Nanobody design against an archaeal putative adenylyl-sulfate kinase

Target, a putative adenylyl-sulfate kinase from Archaea: MRAKHGLLVWITGLAGTGKTLLAEKVYTGLCRQRPNTVHLDGDVMRTILGEHGHSLEDRKKTARIYARLAAALTRQGITVVVSTISLFHEIHAYNAKNNARYVEVLLRVDEEELLRRNKKLLYTRGRNVMGIHQRPEFPKRPALVLENNTRAQLSQNARKILTLSMRK

Starting nanobody, numbered sequentially like the target: QVQLQESGGGLVQSGGSLRLSCAASRNGPRIKFAGWYRQAPGNQRELVASIISPRDIDYVDSVKGRFTISRDIAENTVYLQMNSLNPEDTAVYYCKGVFLLGAEFEGYWGKGTQVTVSS

A model of the two together, with the target as the first chain:
């Protein structure tokens, strides 16, 4: 008996690129044709897992959990939409190897708009000690690279992802 | 790695001017955007001016027209020009700089600088 393989849609980018909102639209669209669909949002998963660490190793550990969970679900025929930063080449390689159907999406937002979206940090508690600068490892071979500066682009991007995800 | 250092505070007569500076290491990560805050004794720290970009600058009403926030990217420094000072402006002034460290934005405080305006 042949196991039915699910789909992984992995939506990634810098903080503030609109990953969660885009993933929600994609999830809703996929559910219409794939009733066994779930959305794993990075912030929700961090809360569930009780994760508080900010080190490079903490972020990699978290990203590995997300990737392994997604693969375990797709192996059972579940469609999984992930919205996460998790910008590590090892994670992208793992996802490509361990999911029969894999759609990797990199979101970009113009710098000025990205700053505006993170403006709330003026109203939250800041730190007194500087963290270590770490370079993000953007996907090398994403299925889509999408500009996500406007609400119109958000809707267009969801349609592009859905079209690619429903293709045989 | 960067620490934020404020400077330019001091004692000034009512009606006077001061220019505050908030510097991060010139060769370190850039301050992406910033705010100036103040805290008088017994009060909460309040934002008085912010600069997200050259086109996104805000002030609280009590300092509009008197204070000007600006930024020098090359020197990795944010300024607050304070004119027409009055005793109600007396406070410790703090800079908060927001940095992009890897894939996330994080805010960091300076140590503060005292501004005292005599009547």
């Amino acid at each position: 008996m042949r196991a039915k393989h699910g789909l992984l849609v992995w939506i990634t980018g810098l903080a503030g690129t609109g990953k969660t909102l885009l993933a929600e639209k994609v999830y809703t669209g996929l559910c219409r044709q794939r009733p066994n669909t779930v959305h794993l949002d990075g912030d929700v998963m961090r809360t569930i897992l009780g994760e508080h660490g900010h080190s490079l190793e903490d972020r990699k550990k978290t990203a590995r959990i997300y990737a392994r969970l997604a693969a375990a679900l797709t192996r059972q025929g579940i469609t999984v939409v992930v919205s996460t930063i998790s910008l590590f080449h090892e994670i992208h390689a793992y996802n490509a190897k361990n999911n029969a159907r894999y759609v990797e999406v990199l979101l970009r937002v113009d710098e000025e708009e990205l700053l505006r979206r993170n403006k709330k940090l003026l109203y939250t508690r800041g730190r007194n000690v500087m963290g270590i600068h770490q370079r993000p490892e953007f996907p090398k071979r994403p299925a889509l690279v999408l500009e996500n500066n406007t609400r119109a682009q958000l809707s267009q991007n969801a349609r592009k992802i859905l079209t690619l995800s429903m293709r045989k | 790695q960067v620490q934020l250092q404020e400077s330019g505070g001091g004692l000034v007569q009512s009606g006077g001017s001061l220019r505050l500076s908030c510097a991060a290491s010139r060769n370190g990560p850039r301050i992406k955007f910033a705010g100036w805050y103040r805290q008088a004794p017994g009060n909460q720290r309040e934002l008085v001016a912010s600069i997200i970009s050259p086109r996104d600058i805000d002030y609280v009403d009590s300092v509009k027209g008197r204070f000007t926030i600006s930024r020098d990217i090359a020197e990795n420094t944010v300024y607050l020009q304070m004119n027409s000072l009055n005793p109600e402006d007396t406070a410790v002034y703090y800079c908060k700089g927001v940095f992009l460290l890897g894939a996330e934005f994080e805010g960091y405080w300076g140590k503060g600088t005292q501004v005292t305006v005599s009547s």

All structures and effects on binding here are computed predictions, not measurements.

Trial 1, A103D+G107L, is predicted to impair binding severely. In CDR3, Ala103 makes a backbone hydrogen bond with target Ala15. Asp103 instead forms a salt bridge with target Arg59, packs against Ile85 and Leu87, and hydrogen bonds to the Leu87 backbone. Leu107 meets target Leu121 and Gly126 but loses glycine's backbone bond to Arg127, and the binder's Tyr108 slips off target Arg127 and Met130. Disruption of this stretch may outweigh the new charge pair.

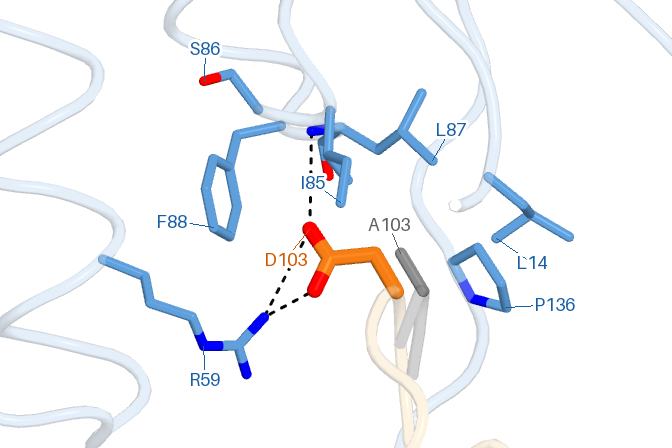
A103D near target Arg59, Ile85 and Leu87, with the old side chain in gray, the new one in orange and target residues in blue. These views use one predicted model apiece and draw its polar contacts as dashes; only those that persist from model to model count as bonds in the text.

In trial 2, G28F+Y108M leaves predicted binding essentially unchanged, and the starting sequence remains the working design. Neither glycine nor phenylalanine at CDR1 position 28 holds a steady contact. Tyr108 lies against target Arg127, Val129 and Met130 and bonds to the Gly131 backbone, whereas methionine only grazes that loop. New contacts from binder Leu100 and Leu101 to target Leu14 and Arg59, respectively, may compensate.

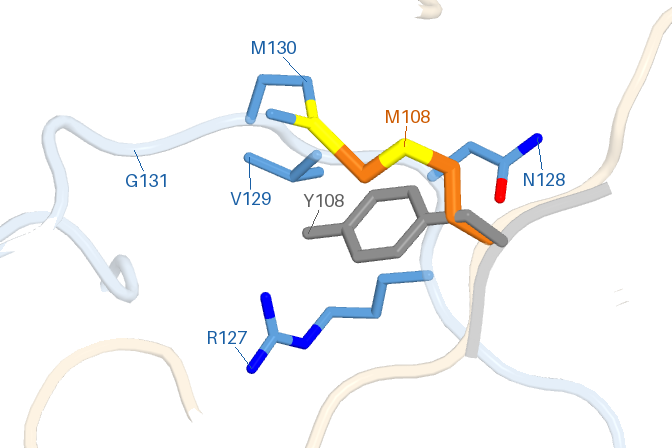
Y108M beside target Arg127, Val129, Met130 and Gly131.

Trial 3 tests R55G+G107D, which is predicted to impair binding greatly. The replacements remove the CDR2 arginine that pairs with target Glu112 and the glycine whose backbone bonds to target Arg127. The complex cannot be modelled with confidence, so there are no reliable new contacts to interpret.

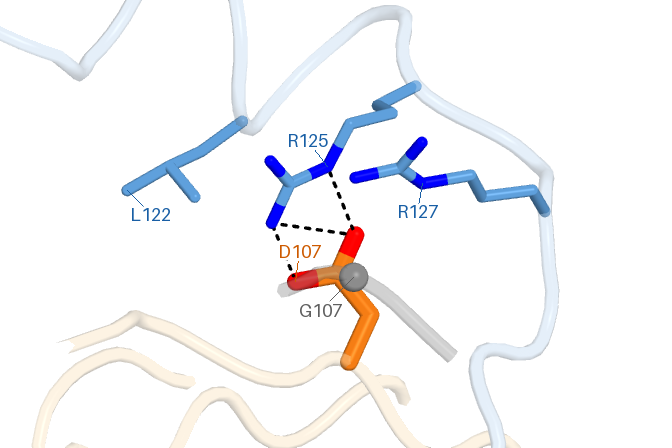
G107D with target Leu122, Arg125 and Arg127.

F33M+R55D+A103S, in trial 4, is predicted to impair binding. Met33 in CDR1 covers the same target residues as phenylalanine: Leu115, Asn118, Lys119 and Leu122. Ser103 trades the bond to target Ala15 for packing against Leu87. Asp55 loses the salt bridge to target Glu112, and the binder's Ser53 also lets go of that glutamate. Putting an acid near an acid is a plausible cost, though it is not tested alone.

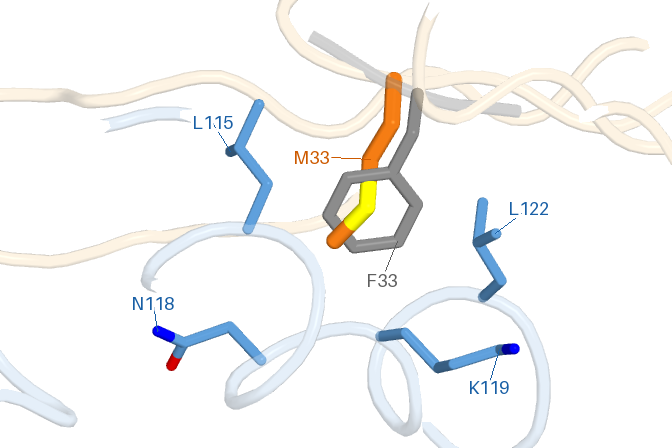
F33M against target Leu115, Asn118, Lys119 and Leu122.

For trial 5, R55I+Y108V, the prediction is much weaker binding. Ile55 cannot pair with target Glu112, and the short Val108 only brushes target Arg127 and Val129. The binder's Phe33 also shifts from target Leu115, Asn118 and Lys119 toward Tyr123, suggesting that the nanobody sits differently on the helix.

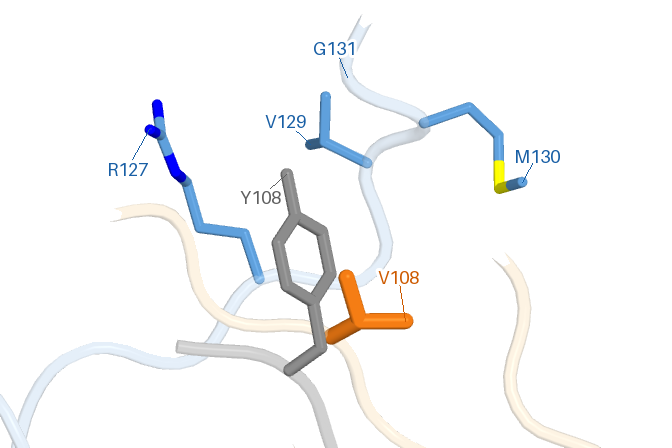
Y108V near target Arg127, Val129 and Met130.

Trial 6, D56N+A103D, is predicted to improve binding and becomes the working design. Asn56 in CDR2 gives up a salt bridge to target Lys119, retaining only a light touch. Asp103 replaces the Ala15 bond with a salt bridge to target Arg59, a hydrogen bond to the Leu87 backbone and packing against Ile85, Leu87 and Phe88. Nearby, binder Leu100 gains target Leu14 and Pro136. A short carboxylate seems well suited to reaching both the arginine and the backbone, although Asn56 may share the credit. The contrast with trial 1 casts suspicion on G107L in that setting.

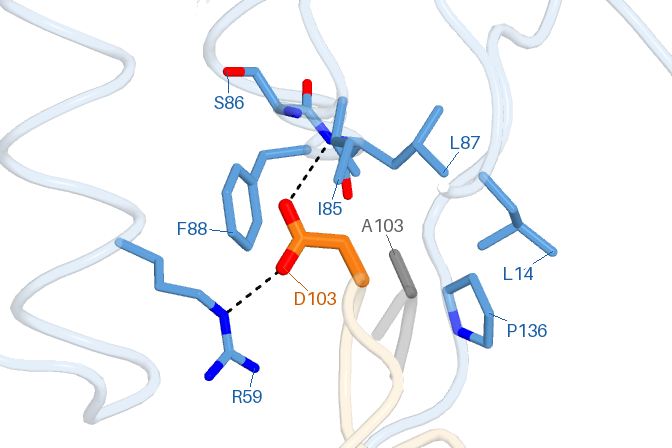
A103D among target Arg59, Ile85, Ser86, Leu87 and Phe88.

With G28F+G107L in trial 7, predicted binding falls sharply. Phe28 finds no steady partner. Leu107 again exchanges the backbone bond to target Arg127 for packing against Leu121 and Gly126, while binder Val2 and Phe99 lose target Met130 and binder Trp109 loses target Gly126. With these neighbors, the larger side chain appears to unsettle the fit along the target loop.

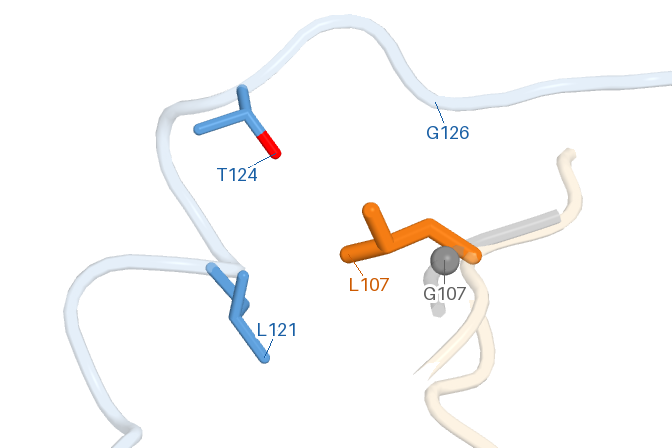
G107L beside target Leu121, Thr124 and Gly126.

Trial 8 combines G28F+F33M+Y108M and is predicted to improve binding, so all three replacements join the working design. Phe28 now rests against target His133. Met33 keeps phenylalanine's partners on the target helix, while Met108 gives up tyrosine's hold on the Arg127 to Gly131 loop. Binder Lys96 and Val98 gain target Leu122, and binder Lys32 regains target Leu115. Flexible methionine may let the helix settle closer, but the difference from trial 2 includes both F33M and the replacements from trial 6.

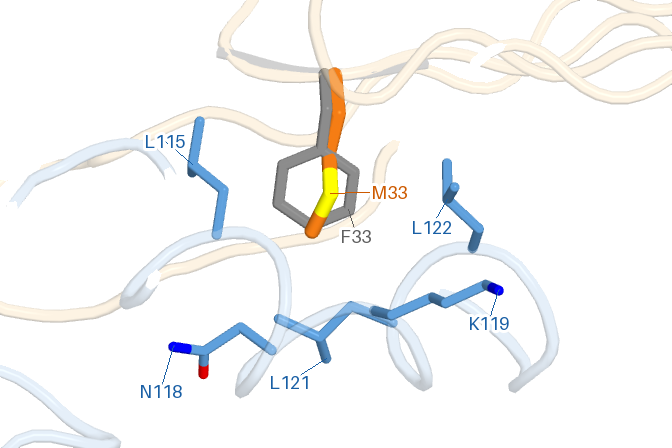
F33M with target Leu115, Asn118, Lys119, Leu121 and Leu122.

Trial 9 restores three starting residues with M33F+D103A+M108Y, and is predicted to impair binding. Phe33 meets the same target residues as methionine, and Tyr108 recovers target Arg127 and Met130. Ala103 regains the bond to target Ala15 but loses Arg59 and the Ile85 to Phe88 segment. The contacts of Phe28, Lys96 and Val98 gained in trial 8 also disappear. Recovering the tyrosine's packing apparently does not repay these losses.

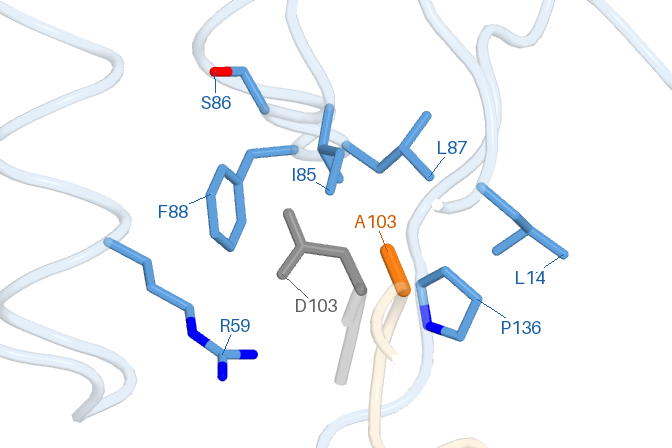
D103A near target Arg59, Ile85, Ser86, Leu87 and Phe88.

A large loss of binding is predicted for trial 10, A34M+S50W+V98I. Ala34 in CDR1 and Ser50 in CDR2 both lie lightly against target Leu122. Met34 makes no steady contact, Trp50 packs against target Tyr123, and Ile98 keeps target Leu122 but loses Leu121. The binder's Met33 also leaves target Asn118 and Lys119. Enlarging all three side chains probably crowds this face of the helix.

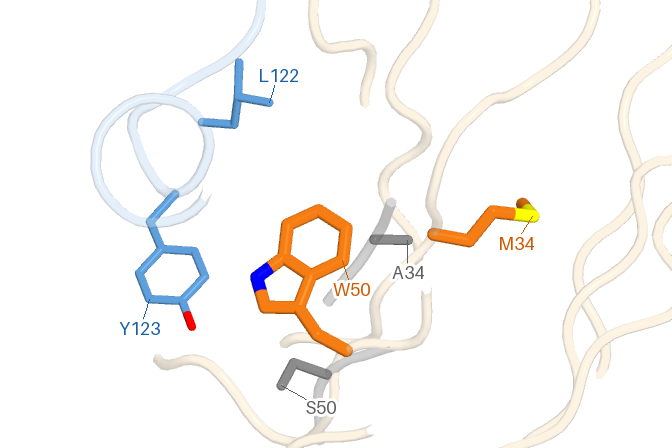
S50W and A34M beside target Leu122 and Tyr123.

Trial 11, I52Y+D103S, is also predicted to impair binding strongly. Tyr52 in CDR2 keeps isoleucine's contacts with target Leu115 and Lys119 and adds Arg116. Ser103 still touches target Leu87 but loses the Arg59 salt bridge and the bonds to the Ser86 and Leu87 backbone. Binder Glu104 pairs with that arginine instead, which suggests that the charge pair alone cannot replace the aspartate's fit. The tyrosine may also carry a cost.

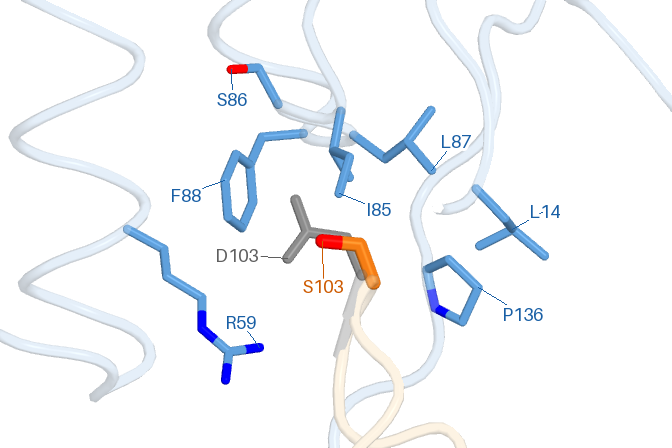
D103S near target Arg59, Ser86 and Leu87.

In trial 12, R55P+L101F+D103E lowers predicted binding substantially. Pro55 loses target Glu112, as does the binder's Ser53. Phe101 moves from target Arg59 and Ile132 to His133, which the binder's Phe28 no longer touches. Glu103 retains the Arg59 salt bridge and the Leu87 backbone bond but loses target Ser86 and Phe88. Its extra length may fit less well, though either accompanying replacement could account for the decline.

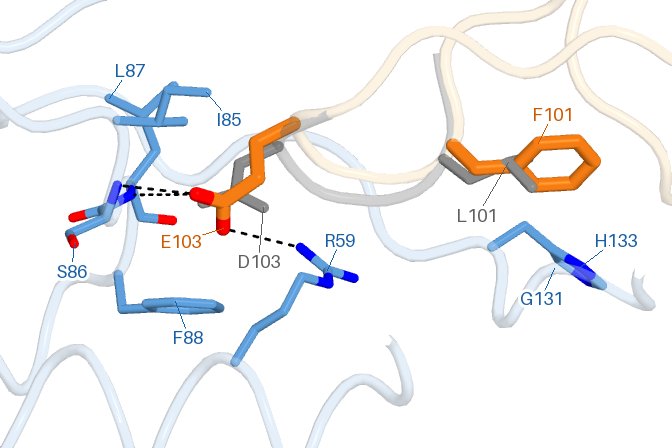
D103E and L101F with target Arg59, Ile85, Leu87 and His133.

D103A+G107A+M108Y, in trial 13, is predicted to impair binding markedly. Ala107 makes a backbone bond to target Arg127, which glycine now only skims, and Tyr108 returns to target Arg127 and Met130. Ala103 again exchanges the aspartate's network for the Ala15 bond, while binder Leu100 and Leu101 lose target Pro136 and Arg59, respectively. As in trial 9, restoring contacts along the Arg127 loop does not seem to offset losses around Arg59.

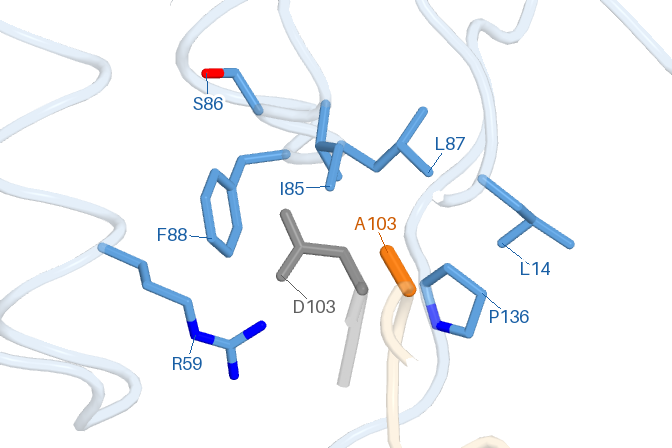
D103A with target Leu14, Arg59, Leu87 and Pro136.

Trial 14 introduces D58E+F105H and is predicted to impair binding. Glu58 forms a salt bridge with target Lys119, which Asp58 only brushes in the working design. Phe105 packs against target Leu114, Leu115, Asn118 and Leu121, whereas histidine touches them loosely. A smaller, more polar ring is probably a poor match for this leucine-rich patch. The binder's Arg55 also loses its salt bridge to target Glu112.

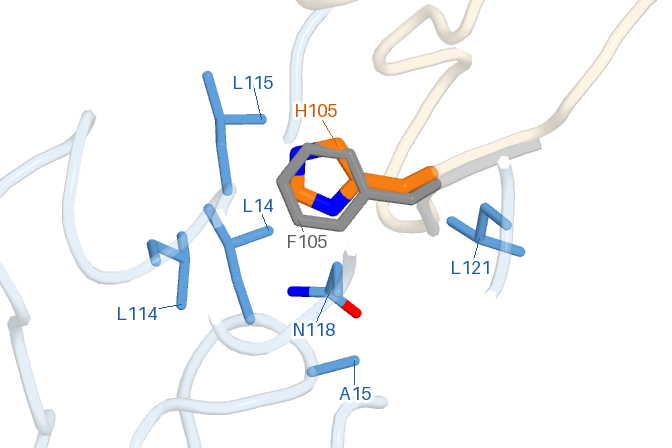
F105H among target Leu114, Leu115, Asn118 and Leu121.

Trial 15, K96Y+E106D, has no clear effect on predicted binding and is not carried forward. Like lysine, Tyr96 touches target Leu122 and hydrogen bonds to the Leu121 and Thr124 backbone, and it also reaches Gly126. The shorter Asp106 keeps the salt bridge to target Arg127 and adds a bond to its backbone, but loses Arg59 and Val129. These changes may balance, and a positive charge at position 96 appears dispensable.

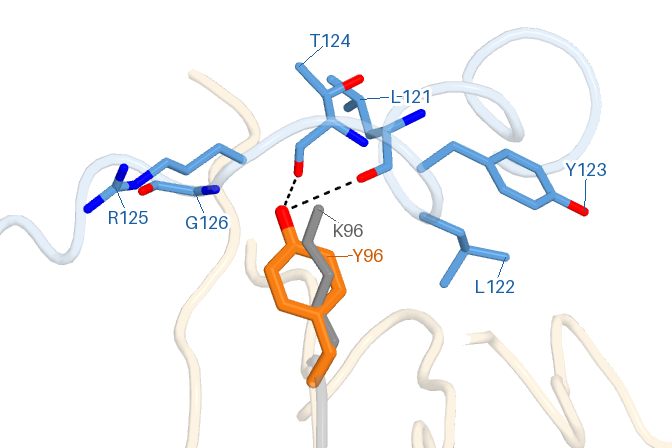
K96Y beside target Leu121, Leu122, Thr124 and Gly126.

Weaker binding is predicted for F28N+D103I+E106V in trial 16. Asn28 loses target His133. Ile103 keeps target Ile85 and finds Leu14, Gln134 and Pro136, but cannot pair with Arg59. Val106 loses glutamate's salt bridges to target Arg59 and Arg127. The new hydrophobic packing seems insufficient to make up for removing both acids from this basic region.

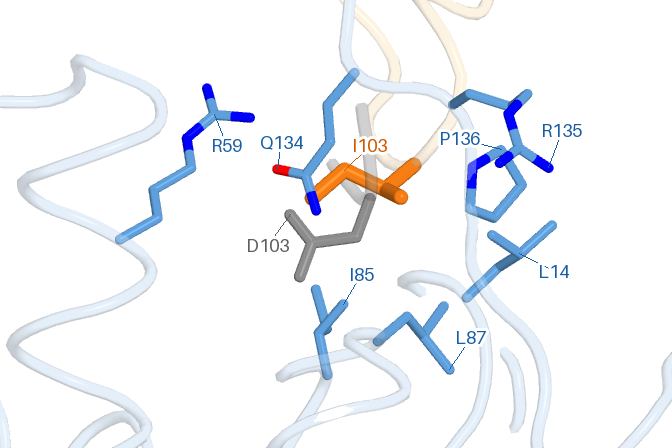
D103I near target Leu14, Arg59, Ile85, Gln134 and Pro136.

Trial 17, K96I+G107L, is predicted to improve binding and becomes the working design. Ile96 keeps target Leu122 while giving up lysine's bonds to the Leu121 and Thr124 backbone. Leu107 packs against target Gly126. Unlike in trials 1 and 7, the glycine it replaces has already lost its bond to target Arg127, and the binder now has Ile96 and Met108 nearby. That setting may accommodate leucine better, but the contacts do not fully explain the gain or divide it between the two replacements.

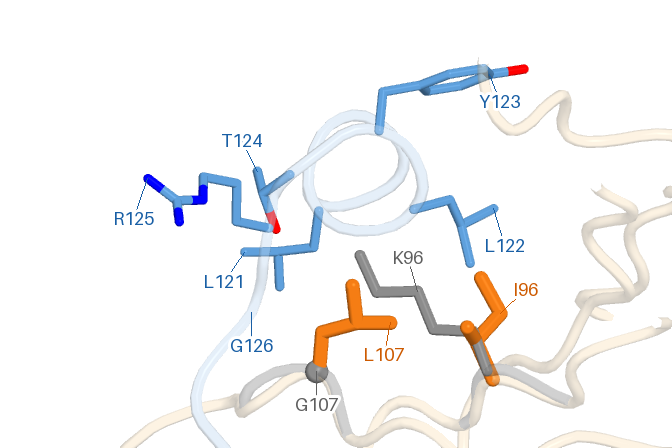
K96I and G107L with target Leu121, Leu122, Thr124 and Gly126.

The best design overall carries G28F+F33M+D56N+K96I+A103D+G107L+Y108M. Its interface is modelled with confidence, and it is predicted to bind far better than the starting nanobody.

Final sequence: QVQLQESGGGLVQSGGSLRLSCAASRNFPRIKMAGWYRQAPGNQRELVASIISPRNIDYVDSVKGRFTISRDIAENTVYLQMNSLNPEDTAVYYCIGVFLLGDEFELMWGKGTQVTVSS

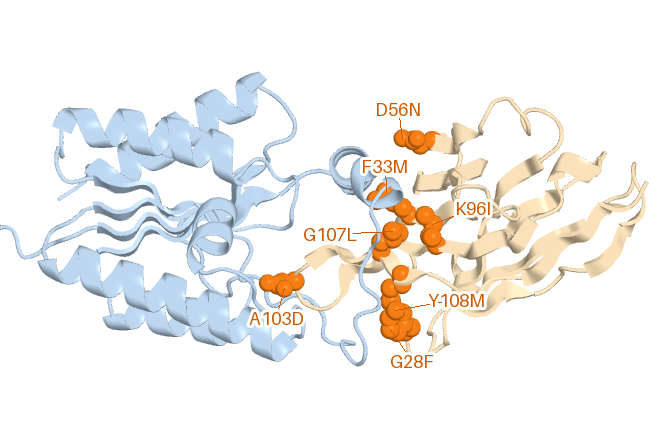
The whole final complex, with the target in pale blue, the binder in pale orange and side chains that differ from the start as orange spheres.

The predictions favor a binder whose CDR3 brings acids to the target's arginines. Aspartate at 103 pairs with target Arg59 and fits the Ile85 to Phe88 segment, and every combination that replaces it fares worse. Glu106 spans target Arg59 and Arg127, with aspartate tolerated alongside Tyr96. Around the target helix bearing Leu115, Leu121 and Leu122, the favored binder side chains are hydrophobic: Met33, Ile52, Ile96, Val98 and Phe105. Phe28 against target His133, and Leu100 and Leu101 against target Leu14, Pro136 and Ile132, extend the packing. At the edge, binder Lys32, Ser53 and Asp58 complement target Glu111, Glu112 and Lys119.

The predictions discourage a polar ring at 105 and added bulk at 34, 50 and 98 together. They also favor keeping Arg55, since every combination that removes it loses ground, although its salt bridge is not a steady feature of the final model. Position 107 depends on its surroundings: each replacement tried alongside Lys96 and Tyr108 fares poorly, while leucine is favored with Ile96 and Met108. Because all replacements were made in groups, these preferences are best supported as combinations.